# Fitting a nanobody to a mixed surface on DoxX

This site on DoxX from Priestia mixes greasy side chains with charged and polar ones, many of them acidic, across a surface made largely of strands. A binder has to cover the nonpolar parts without leaving polar groups cut off from both water and a partner. All structures and binding outcomes here are computed predictions, and none has been measured experimentally.

The target sequence: MKYGEREFTLQLRNRINKIEQELRDVTMKLEQIYTPLFQKQNLDLFVKFEVTNGDHFDEGYESVVIIFINDDIEGDMLDFYNVVVWKCSRTFLGIPLSKKIFGSKVIGELVGESLSDIKVELETHLDDFLELPD

The starting nanobody: DVQLVESGGGLVQPGGSLRLSCAASGFTSSINIMGWFRQAPGKEREFIGAIYTKIEFTFYAVSEKGRFTISRDNSKNTLYLQMNSLRPEDTAVYYCAAGPGYRRGDDLFDYWGQGTLVTVSS

The two are predicted to dock like this:
Amino acid sequence: MKYGEREFTLQLRNRINKIEQELRDVTMKLEQIYTPLFQKQNLDLFVKFEVTNGDHFDEGYESVVIIFINDDIEGDMLDFYNVVVWKCSRTFLGIPLSKKIFGSKVIGELVGESLSDIKVELETHLDDFLELPD
Amino acid sequence: DVQLVESGGGLVQPGGSLRLSCAASGFTSSINIMGWFRQAPGKEREFIGAIYTKIEFTFYAVSEKGRFTISRDNSKNTLYLQMNSLRPEDTAVYYCAAGPGYRRGDDLFDYWGQGTLVTVSS
């Protein structure tokens, strides 16, 4: 769901904070549960929730769930998967910008899925990877 | 379009150090991940590590931990790879890569440099 600057309210901030906190807890649990299963296949698993410093409504703010899977023996990246939770970016004519220019706008985007749907998506991704041949 | 140019490669003795640079230009606002890869002769391209540019989250291939460090100069859109305690096995062409980084199931890296050769003499 996308939000313009006029919609950057306290209510939206509180909603974002709640989702972020719950996803931080979910990612910690998933990493704990799945790490031993991946280790049995000589795979390194990382499931992290990361945020930028700064305010939720600042241009460049992002919160993201990251899954990173390496081959334990050679360290090769086998998979890199992420879910953006909340992201503020500056746009002009639909083009992302890193600097403010006249006529550009800050747009916030909140993940469209429910927390339960995100958890299922992450679990399905991890389960599917573990079931892949070699 | 984004262009990536690596520099800093060359000949170095075993045990030495080398710092590679990757300058990004063009529409860099779409870049959310930058990383380093290498390819030795006759081998597949190997991941070294990457950084999520906005959250400054850095991650590495396990085999390279402790010897290689990725950093970024935000003011110059420049990615660095500091390589210490170099070995003949580190001889390879080193590639910088960049991309959107946040898409499920999509390629993380859309843009690649031409590479810079690092030779560790033995």
């Amino acid at each position: 769901m996308k939000y313009g600057e006029r919609e950057f309210t306290l209510q939206l901030r509180n909603r974002i904070n709640k989702i972020e906190q719950e996803l931080r807890d979910v990612t910690m649990k998933l990493e704990q549960i799945y790490t031993p299963l991946f280790q049995k296949q000589n795979l390194d698993l990382f499931v992290k929730f990361e945020v930028t410093n700064g305010d939720h409504f600042d241009e460049g703010y992002e919160s993201v769930v990251i899954i990173f899977i390496n081959d334990d023996i050679e360290g090769d990246m086998l998979d890199f998967y992420n879910v953006v939770v909340w992201k503020c970016s500056r746009t002009f004519l639909g083009i992302p910008l890193s600097k403010k220019i006249f006529g550009s706008k800050v747009i916030g985007e909140l993940v469209g899925e429910s927390l339960s749907d995100i958890k299922v998506e992450l679990e399905t991704h991890l389960d599917d990877f573990l079931e892949l041949p070699d | 379009d984004v262009q990536l140019v690596e520099s800093g490669g060359g000949l170095v003795q075993p045990g030495g150090s080398l710092r590679l640079s990757c300058a990004a230009s063009g529409f860099t606002s779409s870049i959310n991940i930058m990383g380093w890869f290498r390819q030795a002769p006759g081998k597949e391209r190997e991941f070294i590590g990457a950084i999520y540019t906005k959250i400054e989250f850095t991650f590495y291939a396990v085999s390279e931990k402790g010897r290689f460090t990725i950093s970024r100069d935000n003011s110059k859109n420049t990615l660095y790879l500091q390589m210490n305690s170099l070995r003949p096995e580190d001889t390879a062409v080193y590639y910088c890569a960049a991309g959107p980084g946040y898409r499920r199931g999509d390629d993380l890296f859309d843009y690649w440099g031409q590479g810079t050769l690092v030779t560790v003499s033995s």

Numbering runs sequentially along each chain, with no antibody scheme. All replacements are in the nanobody, and each mutant is built on and compared with the incumbent, the best design so far. The starting design has no reliably predicted position on the target.

## Hydrophobic residues in CDR2 and CDR3

The first mutant combines phenylalanine 57 to glutamine in CDR2 with phenylalanine 109 to serine in CDR3, and is predicted to weaken binding. Both replacements trade a ring for a polar group, but neither design docks convincingly, so contacts cannot explain the result.

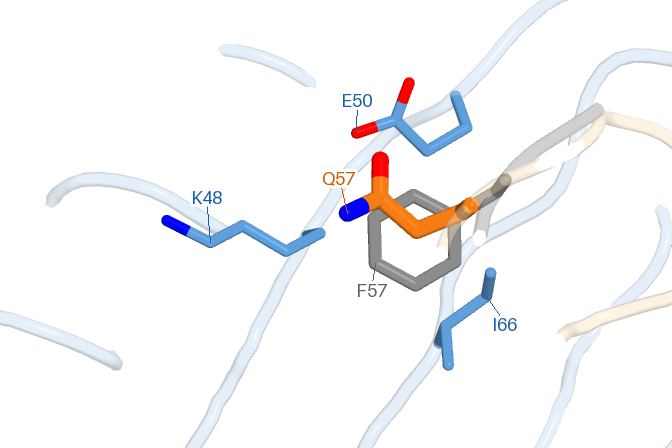
Phenylalanine 57 to glutamine, with the old side chain in gray, the new one in orange, and target Lys48, Glu50 and Ile66 in blue. Each close-up shows one of several predicted models, with close polar atoms joined by dashes; the text follows the consensus of the predictions, so the two can differ.

Changing isoleucine 55 to alanine in CDR2 leaves predicted binding about the same. The placement is still uncertain, and the starting design remains the incumbent.

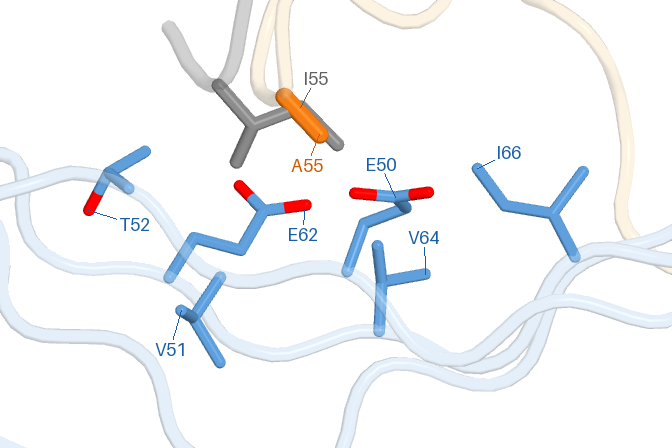
Isoleucine 55 to alanine, with target Glu50, Val51 and Val64 among the residues shown.

Tyrosine 102 to arginine in CDR3 is predicted to boost binding greatly. The nanobody now takes a definite position, with Arg102 forming a salt bridge to target Asp79. Its backbone also hydrogen bonds to both the backbone and the side chain of target Asn82. The charge, the backbone pairing or the removal of the ring could each contribute, and this mutant alone cannot separate them. It becomes the incumbent.

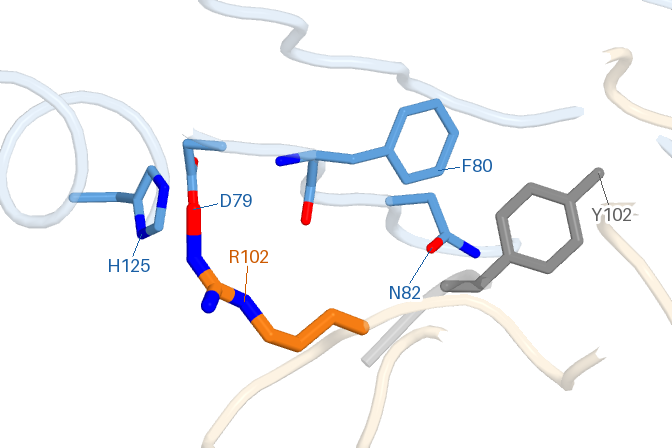
Tyrosine 102 to arginine near target Asp79, Phe80 and Asn82, with the old binder laid onto the new pose.

## The strand surface around target Phe80

In CDR2, tyrosine 52 to asparagine is predicted to diminish binding sharply. The tyrosine hydrogen bonds to target Glu62 and rests against that residue and target Val64, Ile66, Phe80 and Asn82. A ring tipped with a hydroxyl suits such a mixed patch. Asparagine probably cannot span it, and the mutant loses any dependable placement.

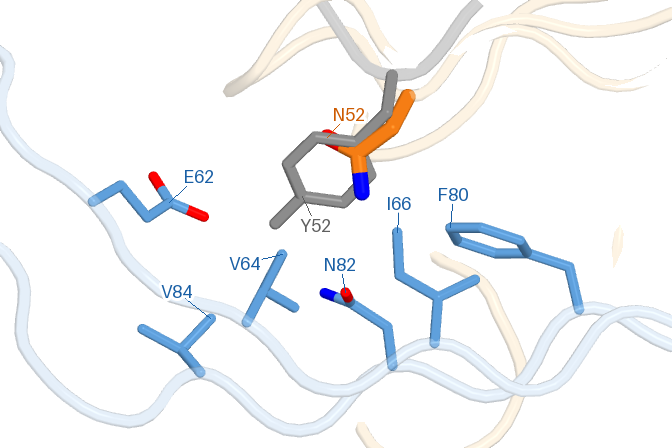
Tyrosine 52 to asparagine among target Glu62, Val64, Ile66, Phe80 and Asn82.

Phenylalanine 59 to histidine, also in CDR2, is predicted to weaken binding. Phenylalanine sits among target Phe68, Met77 and Phe80, whereas histidine lies against target Phe46 and Asn70 and hydrogen bonds to the latter. The binder's Tyr52 and Lys54 also lose packing against target Glu62. The more polar ring seems a poorer match for the greasy cluster.

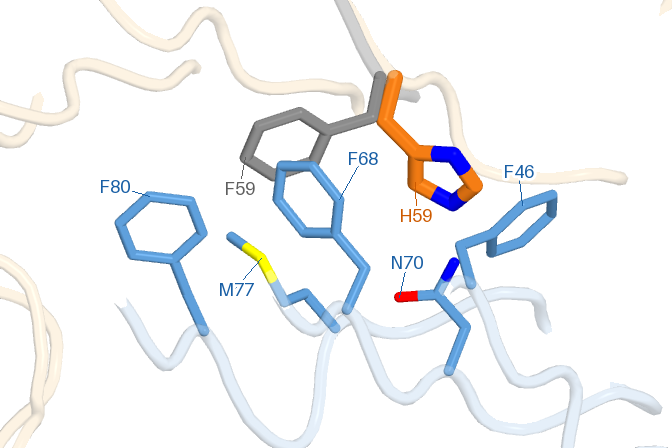
Phenylalanine 59 to histidine beside target Phe46, Phe68, Asn70, Met77 and Phe80.

## Charged contacts in CDR3 and CDR2

Together, arginine 102 to phenylalanine and arginine 104 to phenylalanine are predicted to diminish binding. Phe102 leans on target Asn82 without the earlier hydrogen bonds or salt bridge. Arg104 pairs with target Glu113 and Glu121, while Phe104 finds no lasting partner, and the whole nanobody shifts. Rings appear ill suited to this polar region, though the cost cannot be divided between the replacements.

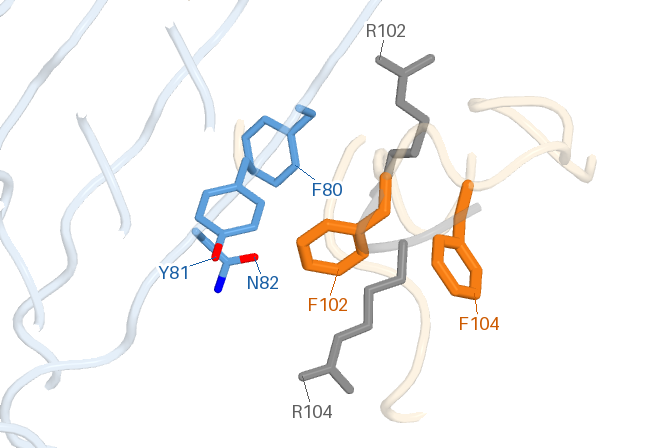
Arginine 102 to phenylalanine and arginine 104 to phenylalanine near target Phe80, Tyr81 and Asn82, with the old binder laid onto the new pose.

Pairing phenylalanine 57 to lysine with arginine 102 to tyrosine is predicted to weaken binding. Position 57 exchanges contact with target Ile66 for packing and a salt bridge with target Glu50. Tyr102 only grazes target Phe80, Tyr81 and Asn82, giving up the arginine's salt bridge and backbone bonds. The new charge pair apparently fails to cover these losses.

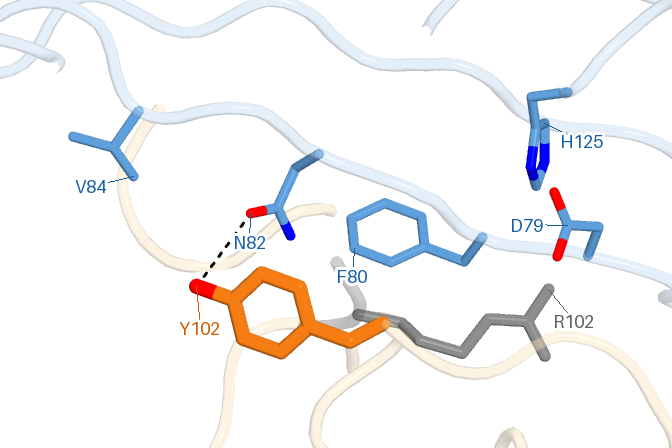
Arginine 102 to tyrosine, shown with target Asp79, Phe80 and Asn82.

Lysine 54 to threonine plus isoleucine 55 to valine, both in CDR2, is predicted to strengthen binding. Lys54 forms a salt bridge with target Glu62 but also sits near the positive charge of target Lys87. Threonine holds the same glutamate through a hydrogen bond, plausibly relieving repulsion. Val55 keeps the isoleucine's contacts with target Glu50 and Val51 and adds target Val64. Either replacement could be responsible, and both enter the incumbent.

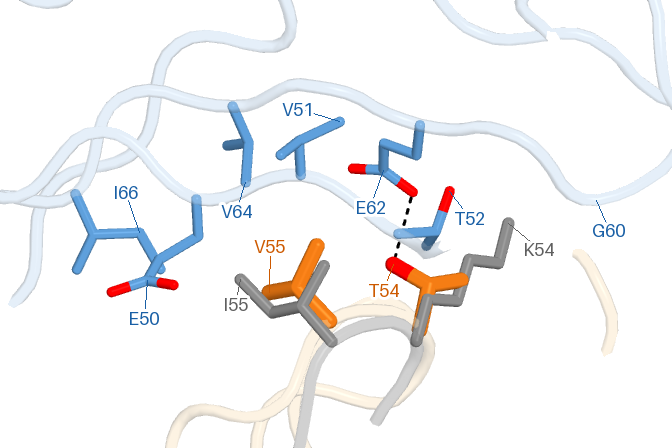
Lysine 54 to threonine and isoleucine 55 to valine against target Glu50, Val51, Glu62 and Val64.

## The CDR3 backbone

A mutant carrying proline 100 to glycine and phenylalanine 109 to tyrosine is predicted to diminish binding greatly. The backbone of Pro100 hydrogen bonds to target Asn82, which glycine only brushes. Tyr109 reaches target Met77 where phenylalanine has no stable contact, but the binder's Phe57 loses target Ile66 and Phe80, and its Phe59 changes partners. Glycine may loosen a loop that proline holds in shape, although its effect is not isolated.

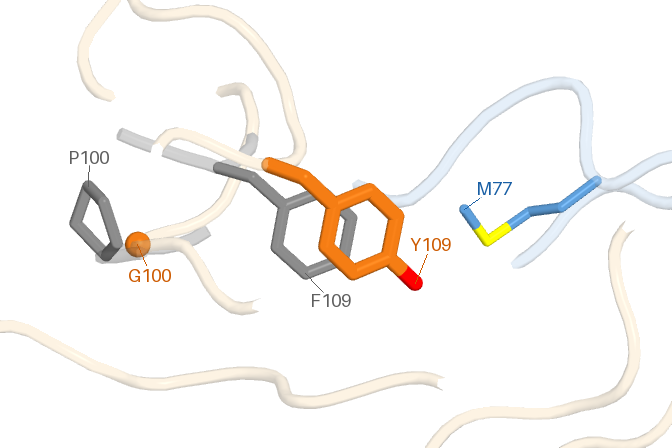
Proline 100 to glycine and phenylalanine 109 to tyrosine, with target Met77.

Proline 100 to tyrosine with glycine 101 to asparagine is predicted to weaken binding. Asn101 gains a hydrogen bond to target Asn82, which Gly101 hardly reaches, but Tyr100 loses the proline's bond and makes no consistent contact. The binder's Arg102 also loses its salt bridge, and its Asn32 no longer bonds to target Lys87. The original proline and glycine may set a useful loop shape.

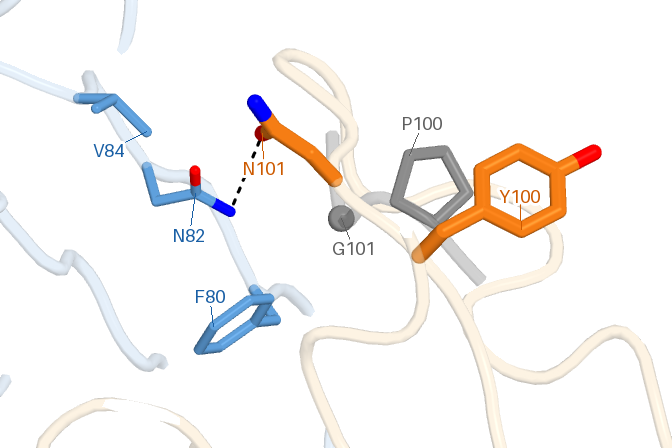
Proline 100 to tyrosine and glycine 101 to asparagine beside target Phe80, Asn82 and Val84.

## Around target Glu62 and Lys87

On its own, threonine 54 to serine is predicted to boost binding. Serine keeps the packing and hydrogen bond with target Glu62, and its backbone now bonds to target Thr52. Dropping the methyl group may let the loop settle closer. The mutant becomes the incumbent even though binder Phe57 loses contact with target Phe80 and binder Pro100 loses its bond to target Asn82.

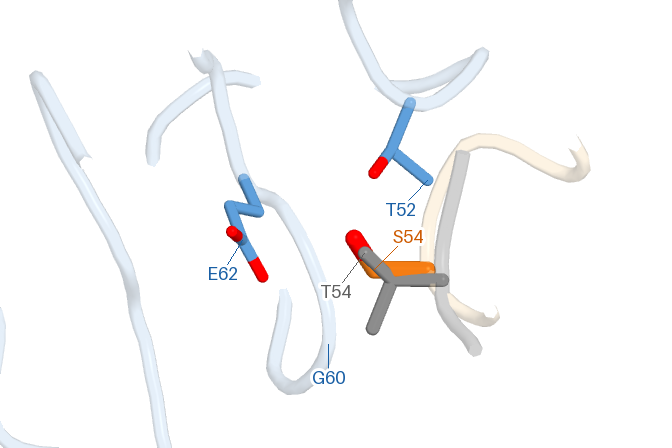
Threonine 54 to serine next to target Thr52, Gly60 and Glu62.

Asparagine 32 to threonine in CDR1, combined with threonine 53 to valine in CDR2, is predicted to strengthen binding. The contacts do not explain why. Asn32 hydrogen bonds to target Lys87, which Thr32 merely skims, and position 53 has no persistent target contact in either form. Both replacements are carried forward.

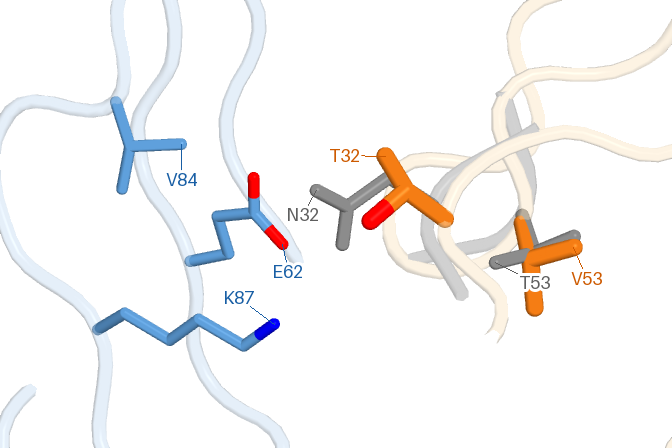
Asparagine 32 to threonine and threonine 53 to valine, with target Glu62, Val84 and Lys87.

Introducing serine 54 to aspartate alongside arginine 103 to glutamate is predicted to weaken binding severely. Asp54 keeps the backbone bond to target Thr52 and gains a salt bridge to target Lys87, but puts a negative charge beside target Glu62. In CDR3, Arg103 lies against target Tyr81 and Val83 and pairs with target Glu113 and Glu121, and glutamate gives all of that up. CDR1 also loses contacts with target Pro96. Charge mismatch at either position is a likely cause.

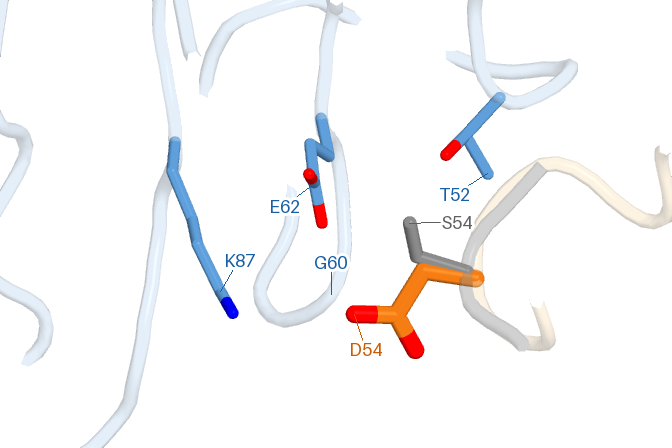
Serine 54 to aspartate near target Thr52, Glu62 and Lys87.

## Packing across the strands and the target's Pro96 loop

Serine 29 to tryptophan in CDR1, together with tyrosine 52 to valine, is predicted to diminish binding. Tryptophan still touches target Pro96, but lacks the serine's hydrogen bond to that backbone and its contact with target Leu97. Val52 retains target Ile66 and Phe80 while losing target Val64 and the hydrogen bonds to target Glu62 and Asn82. Both positions lose polar interactions, so either may account for the decline.

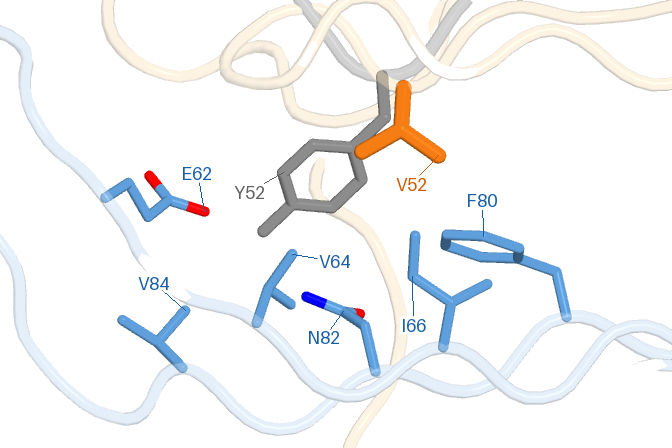
Tyrosine 52 to valine among target Glu62, Val64, Ile66, Phe80 and Asn82.

Predicted binding is essentially unchanged by leucine 108 to threonine in CDR3. Both side chains rest on target Phe80, suggesting that this contact tolerates a smaller, more polar residue. The incumbent keeps leucine.

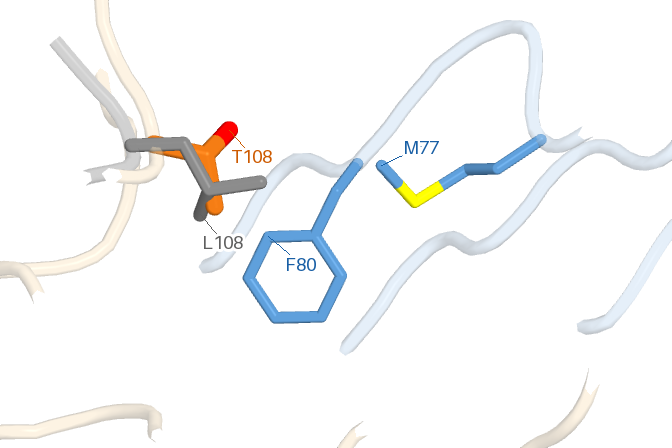
Leucine 108 to threonine beside target Met77 and Phe80.

The combination of tyrosine 52 to methionine and phenylalanine 59 to valine is predicted to weaken binding. Methionine covers target Val64, Ile66 and Phe80 but does not reproduce the tyrosine's hydrogen bonds. Val59 meets target Phe68 and Phe80, as the larger ring does, while CDR1 loses contacts with target Pro96. Greasy contact alone seems insufficient, though neither replacement is tested separately.

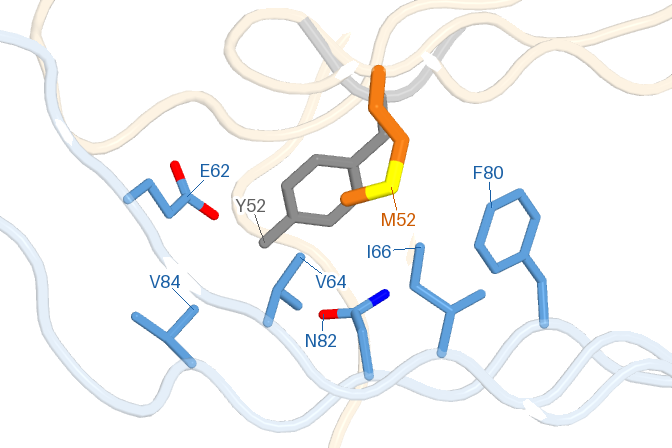
Tyrosine 52 to methionine, shown with target Glu62, Val64, Ile66, Phe80 and Asn82.

## The target strand bearing Asp79 and Asn82

Arginine 102 to serine leaves predicted binding about level. Serine loses the salt bridge to target Asp79 but preserves the backbone hydrogen bonds with target Asn82. Tyrosine and phenylalanine show no such bonds at this position, so the earlier gain probably owes more to backbone pairing than to charge. The incumbent retains arginine.

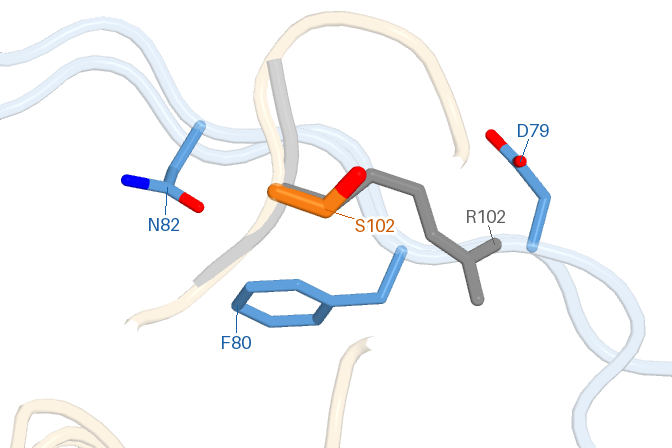
Arginine 102 to serine near target Asp79, Phe80 and Asn82.

## The interface as a whole

The best design overall carries asparagine 32 to threonine, threonine 53 to valine, lysine 54 to serine, isoleucine 55 to valine and tyrosine 102 to arginine. Together these are predicted to strengthen binding greatly over the start, with a confidently modelled interface.

Its sequence: DVQLVESGGGLVQPGGSLRLSCAASGFTSSITIMGWFRQAPGKEREFIGAIYVSVEFTFYAVSEKGRFTISRDNSKNTLYLQMNSLRPEDTAVYYCAAGPGRRRGDDLFDYWGQGTLVTVSS

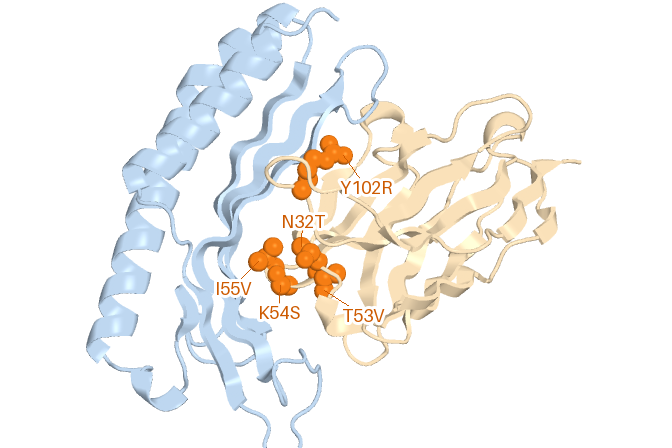
The final complex, with the target in pale blue, the binder in pale orange and side chains that differ from the start as orange spheres.

The predictions favor aromatic residues in CDR2 over the target's strands. Binder Tyr52 supplies a ring for target Val64, Ile66 and Phe80, plus hydrogen bonds to target Glu62 and Asn82, while binder Phe59 offers a nonpolar ring to target Phe68 and Phe80. Position 54 does best with a small, neutral hydroxyl side chain, alongside a compact hydrophobic residue at 55.

In CDR3, they favor a residue at 102 that lets the backbone pair with target Asn82, and either arginine or serine serves. Evidence from paired replacements also supports keeping the binder's Arg103 and Arg104 opposite target Glu113 and Glu121, its Pro100 and Gly101 within the loop, and its Ser29 against target Pro96.

The changes to avoid, on these predictions, are removing the ring at binder position 52, making 59 polar and placing an aromatic residue at 102. Acidic replacements at 54 and 103, at least in combination, are strongly disfavored near the target's glutamates.